# Tuning a helical minibinder against a DUF4332 protein

An arginine, long and positively charged, stands out from a helical patch on a DUF4332 domain-containing protein from Planctomycetota. That patch is the target of a 68-residue minibinder. Every structure and outcome here is a computed prediction, with no experiment behind it.

Target sequence: MVQWTLQSNACDVLSLGPRAAGRLATVGVRTVAELLAIKPQVAADQQFSAETIAAWQREAQLLLTMPLLPSNAARILAAIHMNSSERLLHSTPTQLIAEIESLWRDPNGPTWLASQEKPSVRAVCAWIGIAHQAHKSKAA

Starting binder: SAEETLKGMTEEESDIFQKLYLKLLDMKEAGDTSFDKEAFMKENNVSEETFKIIYNVVMYYLEEEAQQ

The predicted pose of the binder on its target:
Amino acid sequence: MVQWTLQSNACDVLSLGPRAAGRLATVGVRTVAELLAIKPQVAADQQFSAETIAAWQREAQLLLTMPLLPSNAARILAAIHMNSSERLLHSTPTQLIAEIESLWRDPNGPTWLASQEKPSVRAVCAWIGIAHQAHKSKAA
Amino acid sequence: SAEETLKGMTEEESDIFQKLYLKLLDMKEAGDTSFDKEAFMKENNVSEETFKIIYNVVMYYLEEEAQQ
């Protein structure tokens, strides 16, 4: 599995296309550390909203802290405003499943959902297990 | 089905599901076969009837994942 760090290229971590990568370069963001430090409203423009930037920040946080988490899981979890293993563990499975299903049914939801397979209940349970393992490794 | 049962759980039942899922996952990874059903039920104030339902769903999702 890929192991990301704060020095990793944010566009590589998030698999961003050239227009998004160009926006981040314009505002001086290359690394994950720089992405996490910028205020979303500063990075936002006509094309990329502050919420889009904030979701990228959450996705990067998830990938840094849960290396076993699949990239698509991190993107979906970021879209429902998840940003940490701690917060994921405080959500119940029924809450997570309901939020994910609501995301897929939202007519104003992210356009990338159209090409994304909706995660199964089994996948969601596995993500909770990954968050649990990350929490244990933190020596908590 | 297990999926329908899980989706129909209350918040309290879903919380118990998660606790049991993670506890049994840890025990399986450690090779620990000493799960104490009665202690778990007492600690979580869950009836035997409700526990059986939740346990079956937990085992469904643990078994397939762990048996690969």
């Amino acid at each position: 599995m890929v192991q990301w760090t704060l020095q990793s290229n944010a566009c590589d971590v998030l698999s961003l296309g050239p227009r998004a990568a160009g926006r981040l370069a314009t505002v001086g963001v290359r690394t994950v550390a720089e992405l996490l430090a910028i205020k979303p409203q500063v990075a936002a423009d006509q094309q990329f909203s502050a919420e889009t930037i904030a979701a990228w920040q959450r996705e990067a946080q998830l990938l840094l802290t849960m290396p076993l988490l699949p990239s698509n899981a991190a993107r979906i979890l970021a879209a429902i405003h998840m940003n940490s293993s701690e917060r994921l563990l405080h959500s119940t499975p029924t809450q997570l499943i309901a939020e994910i299903e609501s995301l897929w049914r939202d007519p104003n939801g992210p356009t990338w959902l159209a090409s994304q397979e909706k995660p199964s209940v089994r996948a969601v349970c596995a993500w909770i297990g990954i968050a649990h393992q990350a929490h244990k490794s933190k020596a908590a | 089905s297990a999926e329908e049962t899980l989706k129909g759980m209350t918040e309290e039942e879903s919380d118990i599901f998660q606790k049991l899922y993670l506890k049994l996952l840890d025990m399986k990874e450690a090779g620990d076969t000493s799960f104490d059903k009665e202690a778990f039920m007492k600690e979580n104030n869950v009836s035997e009837e409700t526990f059986k339902i939740i346990y079956n769903v937990v085992m469904y999702y643990l078994e397939e994942e762990a048996q690969q």

The arginine is the target's Arg122, and binder helix 4 lies against it. Binder helix 1 meets the target's Ile97, Glu101 and Val121, while helix 2 runs from around Pro93 to Lys136. Throughout, residues numbered up to 68 are the binder's, and higher numbers are the target's.

Each mutant is built from and compared with the reference, the best design so far. Its mutations carry forward only if it becomes the new reference.

## Gln18Leu

Problem: Is Gln18Leu worth keeping?

Solution: No, predicted binding falls sharply, and no reliable pose emerges. Gln18, on helix 2, packs against Pro93 and Ile128 and hydrogen-bonds to the Leu89 backbone. Leucine can pack but cannot make that bond, which probably explains the loss.

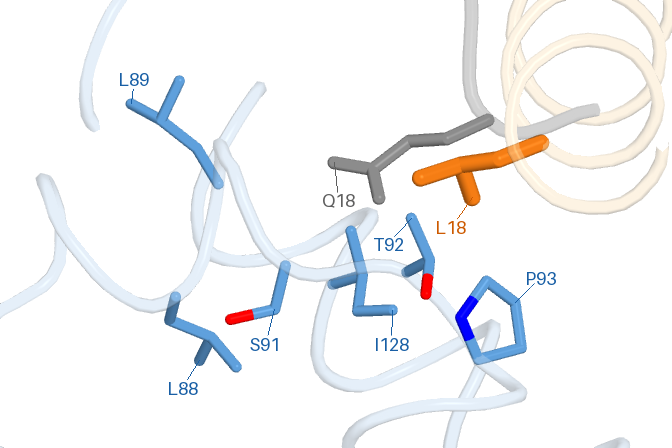
Gln18Leu near the target's Leu89, Pro93 and Ile128, with the old side chain gray, the new one orange and target residues blue. Throughout, dashed lines are the polar contacts of just the one model drawn; the text counts only contacts that most of the models share.

## Leu22His and Tyr61Phe

Problem: Are Leu22His and Tyr61Phe bad news for binding?

Solution: Yes, predicted binding suffers badly. In the reference, Leu22 on helix 2 rests against Ile128 and His132, and Tyr61 on helix 4 against Val121 and Arg122. One mutation adds polarity and the other removes a hydroxyl, but the mutant has no dependable pose to show which matters.

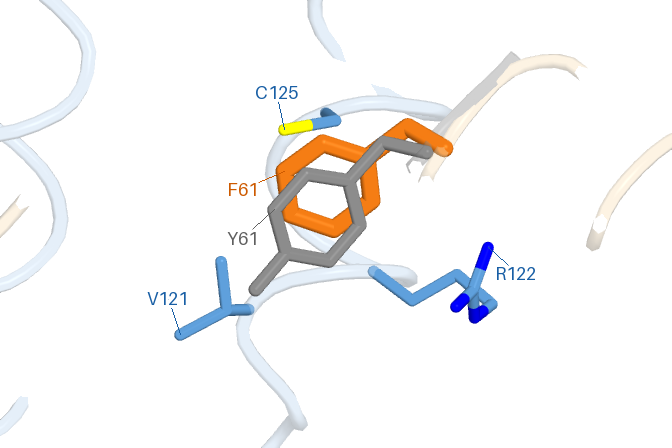
Tyr61Phe overlaid on the earlier pose, beside Val121, Arg122 and Cys125.

## Tyr60Asn and Glu64Leu

Problem: What do Tyr60Asn and Glu64Leu do to binding?

Solution: They severely impair predicted binding, leaving the pose uncertain. Both original helix 4 residues pack against Arg122, Tyr60 adding hydrogen bonding and Glu64 a salt bridge. Leucine cannot pair with a charge, a plausible cost, though the two effects are not separated.

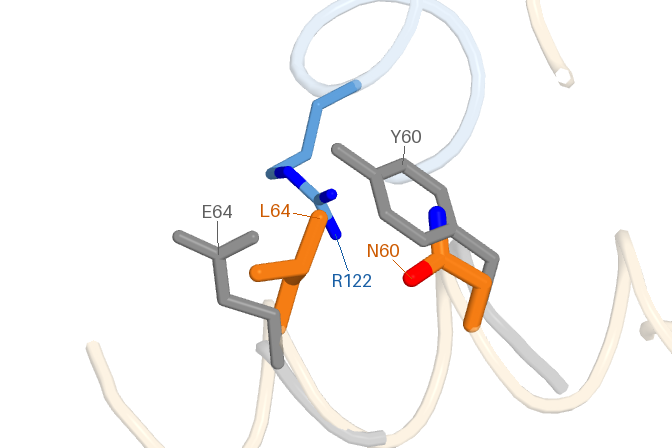
Tyr60Asn and Glu64Leu overlaid on the earlier pose, around Arg122.

## Tyr21Trp and Glu29Phe

Problem: Would Tyr21Trp and Glu29Phe be worth adopting?

Solution: No, modelled binding declines steeply, with no convincing pose. Along helix 2, Tyr21 lies on Cys125 and Glu29 forms a salt bridge with Lys136. The larger tryptophan may crowd its spot, and phenylalanine gives up the charge pair.

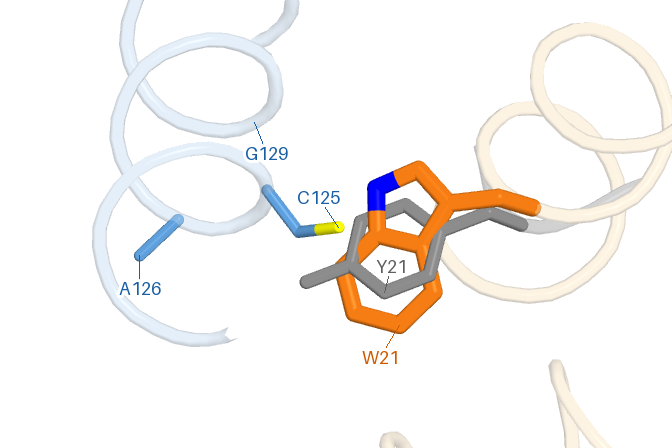
Tyr21Trp beside Cys125, Ala126 and Gly129.

## Asp15Glu and Phe17Leu

Problem: Do Asp15Glu and Phe17Leu spell trouble?

Solution: Yes, binding is predicted to be far worse, and the binder cannot be placed reliably. On helix 2, Asp15 only grazes Thr92, whereas Phe17 covers Pro93 and Cys125. Losing the ring seems the likelier cause, but neither mutation is tested alone.

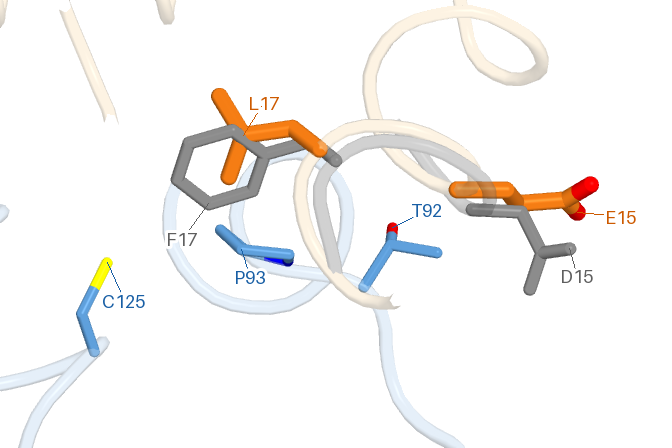
Asp15Glu and Phe17Leu near Thr92, Pro93 and Cys125.

## Lys7Arg and Tyr60Glu

Problem: How do Lys7Arg and Tyr60Glu affect binding?

Solution: They enhance predicted binding, and this mutant becomes the reference. On helix 1, Arg7 keeps lysine's salt bridge with Glu101 and packs against Val121 instead of Ile97. Glu60 gives up tyrosine's packing and hydrogen bonding with Arg122, now only brushing it, and Ser14 stops packing on Thr92. Arginine's reach or an acid near Arg122 may help, so the credit stays with the pair.

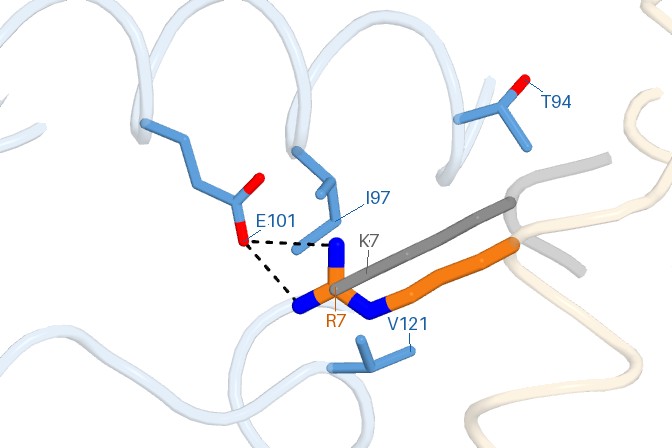
Lys7Arg among Thr94, Ile97, Glu101 and Val121.

## Glu3Ile and Leu22Ala

Problem: Are Glu3Ile and Leu22Ala worth keeping?

Solution: No, computed binding drops heavily, and the pose becomes unreliable. Glu3 on helix 1 leans on Val121, and Leu22 on His132. Alanine probably leaves a gap at His132, while the branched isoleucine may fit differently from the flexible glutamate.

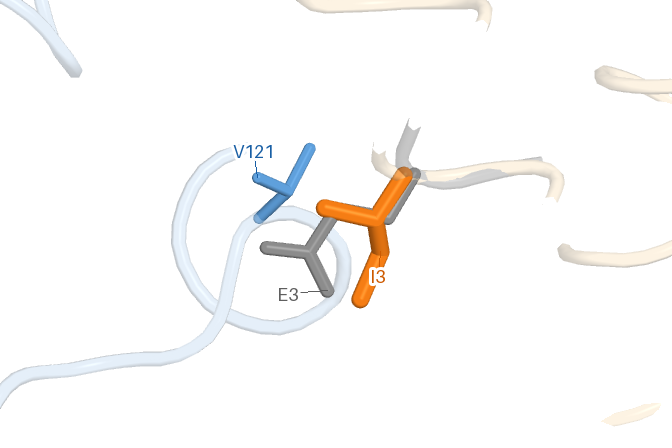
Glu3Ile overlaid on the earlier pose, next to Val121.

## Arg7Glu and Gln18Val

Problem: Is pairing Arg7Glu with Gln18Val bad news?

Solution: Yes, predicted binding suffers greatly, with no trustworthy pose. Glu7 would face Glu101 with a like charge where Arg7 makes a salt bridge. Valine cannot reproduce Gln18's hydrogen bonding, which in this reference reaches the backbone of Leu89 and Ser91. Either could be enough.

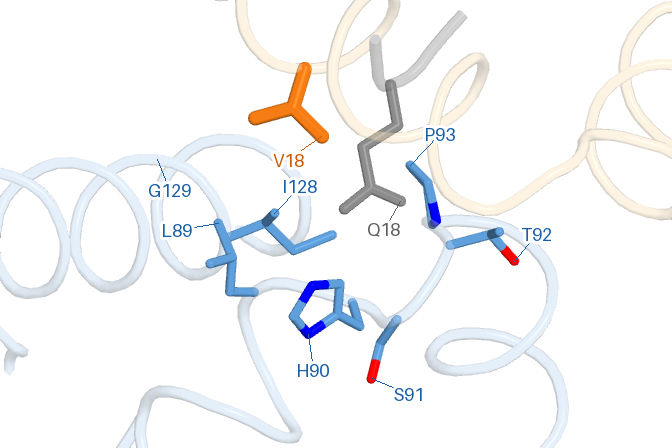
Gln18Val near Leu89, Ser91, Pro93 and Ile128.

## Tyr61Trp

Problem: What does Tyr61Trp do to binding?

Solution: It leaves predicted binding about the same, so the reference stays. Trp61 keeps tyrosine's packing on Arg122 and Cys125, loses Val121 and gains a backbone hydrogen bond with Arg122. Elsewhere, Glu3 gains contacts with Ser120 and the Val121 backbone, Glu11 meets Thr92, and Phe17 leaves Pro93. The gains and losses appear to cancel.

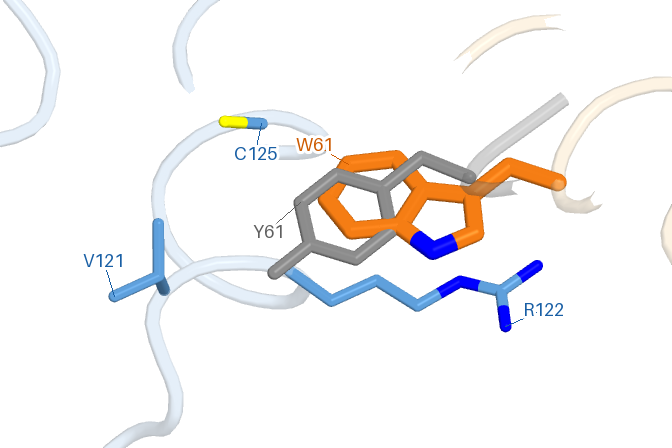
Tyr61Trp against Val121, Arg122 and Cys125.

## Leu25Tyr

Problem: Would Leu25Tyr be worth adopting?

Solution: No, predicted binding declines markedly. Leu25, on helix 2, hardly reaches Gly129, whereas Tyr25 packs against Gln133, and Glu11 gains a hydrogen bond to Thr94. These added contacts do not explain the drop.

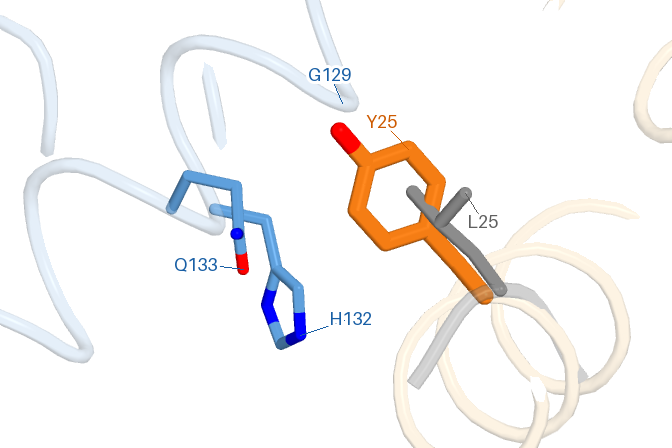
Leu25Tyr beside Gly129, His132 and Gln133.

## Ser14His

Problem: Is Ser14His bad news for binding?

Solution: Yes, modelled binding is much weaker, and no clear pose is found. Ser14, on helix 2, nestles against Thr94 and hydrogen-bonds to both its backbone and its side chain. A histidine ring is probably too large for so close a fit.

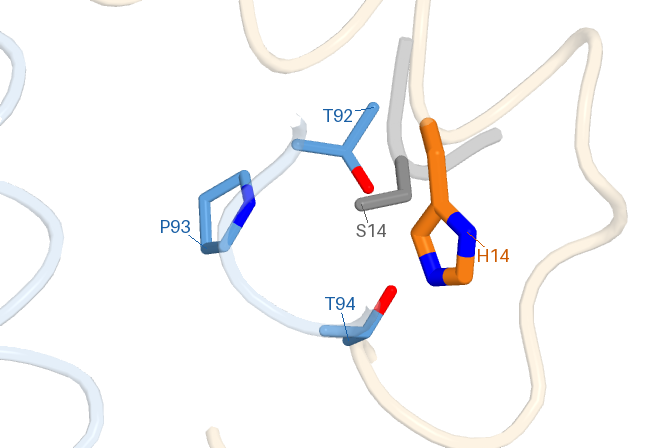
Ser14His next to Thr92, Pro93 and Thr94.

## Ser14Leu and Tyr21Gln

Problem: How does binding respond to Ser14Leu and Tyr21Gln?

Solution: Predicted binding is badly impaired, and the pose shifts. Leu14 trades serine's hydrogen bonding with Thr94 for packing on Pro93 and Val121, while Gln21 keeps only a glancing contact with Cys125. Leu6 and Glu11 find new packing, but Glu3 and Arg7 leave Val121, and the Glu101 salt bridge breaks. Bulk at position 14 may be displacing the binder, though Gln21 could contribute.

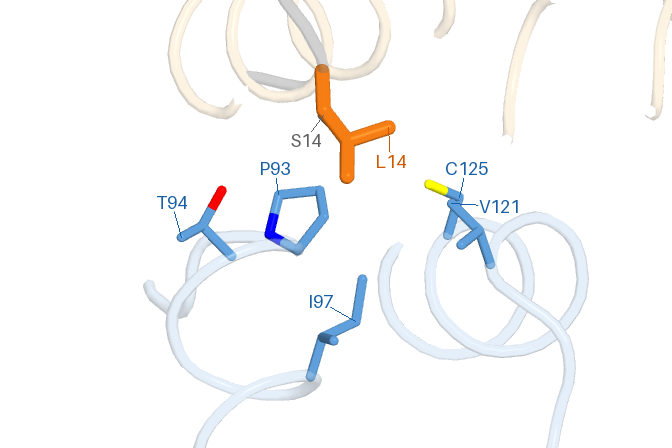
Ser14Leu near Pro93, Thr94 and Val121, with the old binder overlaid on the new pose.

## Glu3Lys and Phe17Ala

Problem: Do Glu3Lys and Phe17Ala earn a place?

Solution: No, predicted binding falls a long way, and the pose is unresolved. Alanine removes the ring that covers Pro93 and Cys125, while Lys3 reverses the charge beside Val121. Both mutants that shrink Phe17 fare poorly, which suggests the ring matters, although each carries a second mutation.

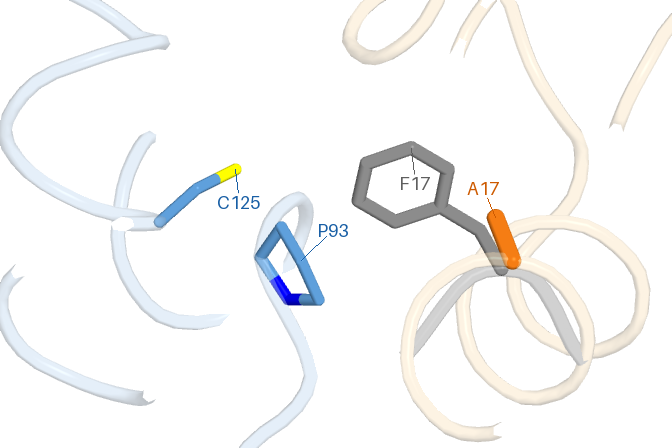
Phe17Ala overlaid on the earlier pose, by Pro93 and Cys125.

## Glu11Asp and Gln18Lys

Problem: Are Glu11Asp and Gln18Lys bad news?

Solution: No, good news: predicted binding rises, and this is the new reference. On helix 2, Glu11 has no stable contact, while Asp11 lightly touches Thr94 and Gln95. Lys18 preserves glutamine's hydrogen bonding to the Leu89 and Ser91 backbone and its packing on Pro93 and Ile128. Glu60 also gains a backbone hydrogen bond with Arg122. Lysine's charged tip may suit backbone carbonyls, but its share of the gain is unknown.

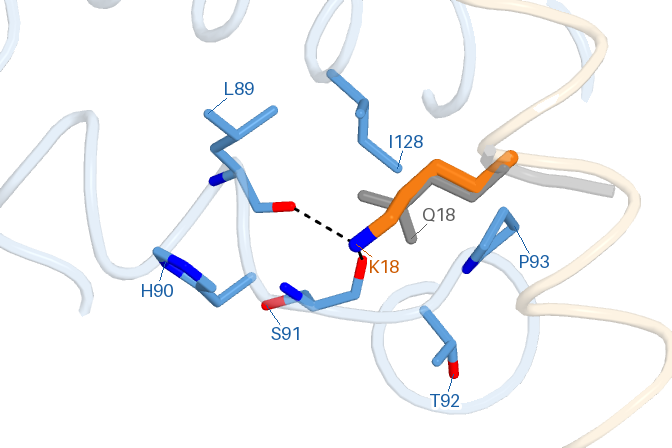
Gln18Lys near Leu89, Ser91, Pro93 and Ile128.

## Arg7Gly and Tyr21Val

Problem: What do Arg7Gly and Tyr21Val do to binding?

Solution: They greatly weaken computed binding, leaving no credible pose. Glycine removes the side chain that pairs with Glu101 and packs on Val121, and valine may be too short to replace Tyr21 on Cys125. Both also tend to be poor helix formers.

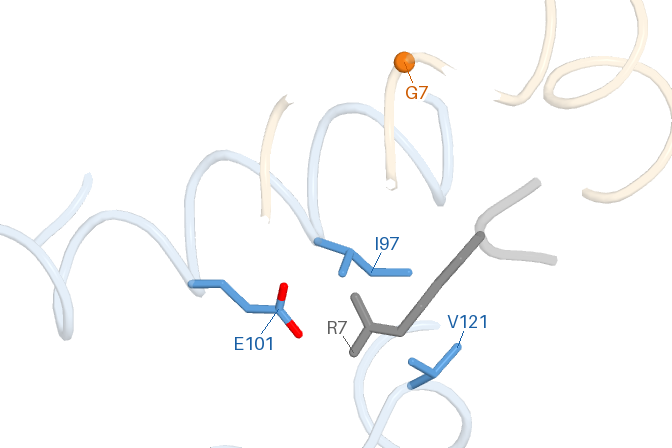
Arg7Gly overlaid on the earlier pose, near Ile97, Glu101 and Val121.

## Tyr61Phe

Problem: Is Tyr61Phe worth keeping on its own?

Solution: Yes, predicted binding improves, and the mutant becomes the reference. Phe61 stays on Arg122 and Cys125 but leaves Val121, and Phe17 leaves Pro93. Meanwhile, Glu3 gains a hydrogen bond to the Arg122 backbone, and Asp11 packs on Thr92 and hydrogen-bonds to Thr94. Dropping the hydroxyl may let the binder settle better. This points to Leu22His as the culprit in the earlier pairing, though the background differs.

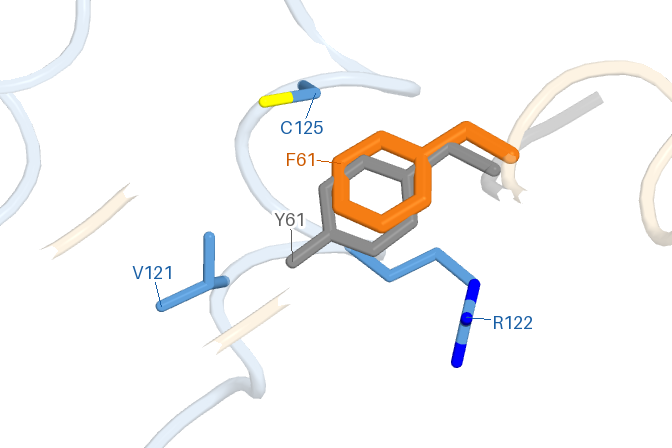
Tyr61Phe against Val121, Arg122 and Cys125.

## Glu65Asp

Problem: Does Glu65Asp spell trouble?

Solution: No, the predicted effect on binding is about neutral, and the reference stays. Glu65, on helix 4, only skims Ala126, and the shorter Asp65 makes no lasting contact. There is apparently little to lose here.

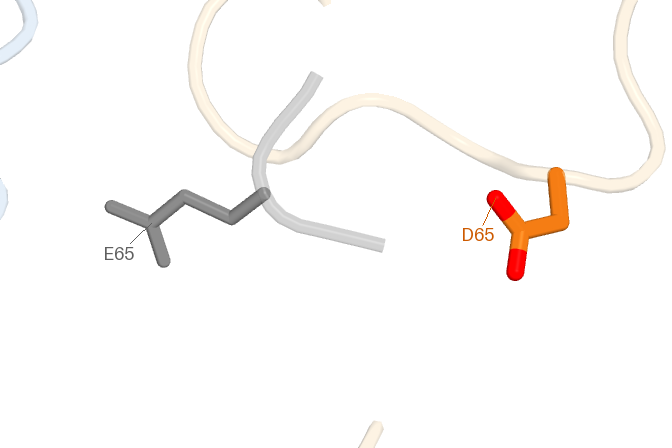
Glu65Asp, with the old binder overlaid on the new pose and no target residue close enough to draw.

## Lys18Val and Phe61Tyr

Problem: How do Lys18Val and Phe61Tyr affect binding?

Solution: They strongly impair predicted binding, and the pose is lost. Tyr61 restores a residue that earlier references accommodate near Arg122 and Cys125. Suspicion therefore falls mainly on Val18, which cannot replace lysine's hydrogen bonding to the Leu89 and Ser91 backbone.

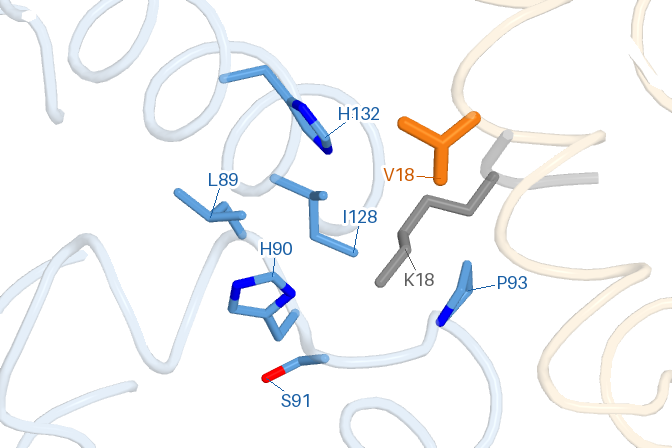
Lys18Val near Leu89, Ser91, Pro93 and Ile128.

## Leu6Lys and Glu64Asp

Problem: Would Leu6Lys and Glu64Asp be worth adopting?

Solution: No, predicted binding declines sharply, without a reliable pose. Leu6, on helix 1, sits against the hydrophobic Ile97 and Val121, an unwelcoming place for a charge. Asp64 stays acidic but may be too short to match Glu64's packing and salt bridge with Arg122.

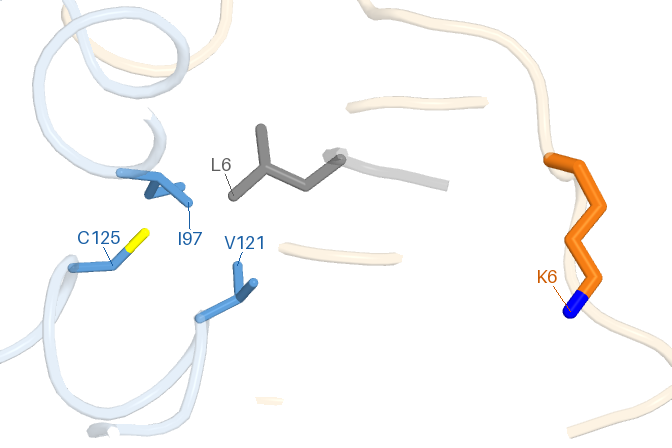
Leu6Lys overlaid on the earlier pose, near Ile97, Val121 and Cys125.

## What this target wants

The best design carries Lys7Arg, Glu11Asp, Gln18Lys, Tyr60Glu and Tyr61Phe. Its interface is confidently modelled, and its predicted binding is far better than the starting design's.

Final binder: SAEETLRGMTDEESDIFKKLYLKLLDMKEAGDTSFDKEAFMKENNVSEETFKIIYNVVMEFLEEEAQQ

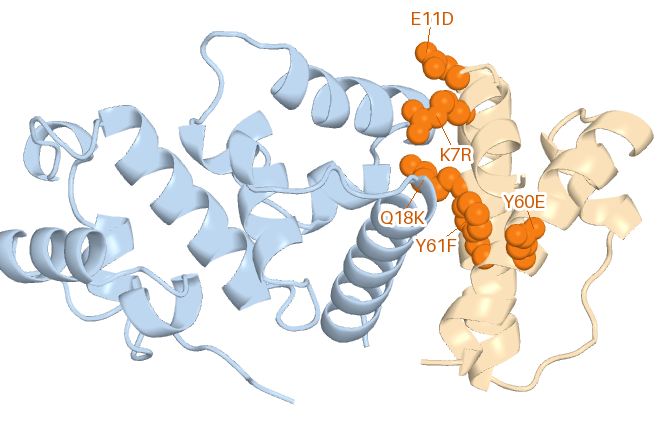
The final complex, with the target pale blue, the binder pale orange and the changed side chains as orange spheres.

The predictions favor a small hydrogen-bonding serine at binder position 14, against Thr94, and a long hydrogen-bond donor at 18, lysine or glutamine, reaching the Leu89 and Ser91 backbone. Nearby, Asp11 and Asp15 add polar contacts along Thr92 to Gln95.

They also favor Leu6 on Ile97 and Val121, Leu22 on His132, and aromatic rings at 17, 21 and 61 around Cys125, with phenylalanine preferred at 61. Complementary charges complete the interface: Arg7 with Glu101, Glu64 with Arg122, and Asp26 and Glu29 with Lys136. Many of these preferences rest on paired mutations or retained contacts, so they are less certain.

The predictions argue against bulk at 14, purely hydrophobic side chains at 18 and tyrosine at 25. More tentatively, avoid shrinking the rings at 17 and 21, replacing the leucines at 6 and 22, or breaking the charge pairs.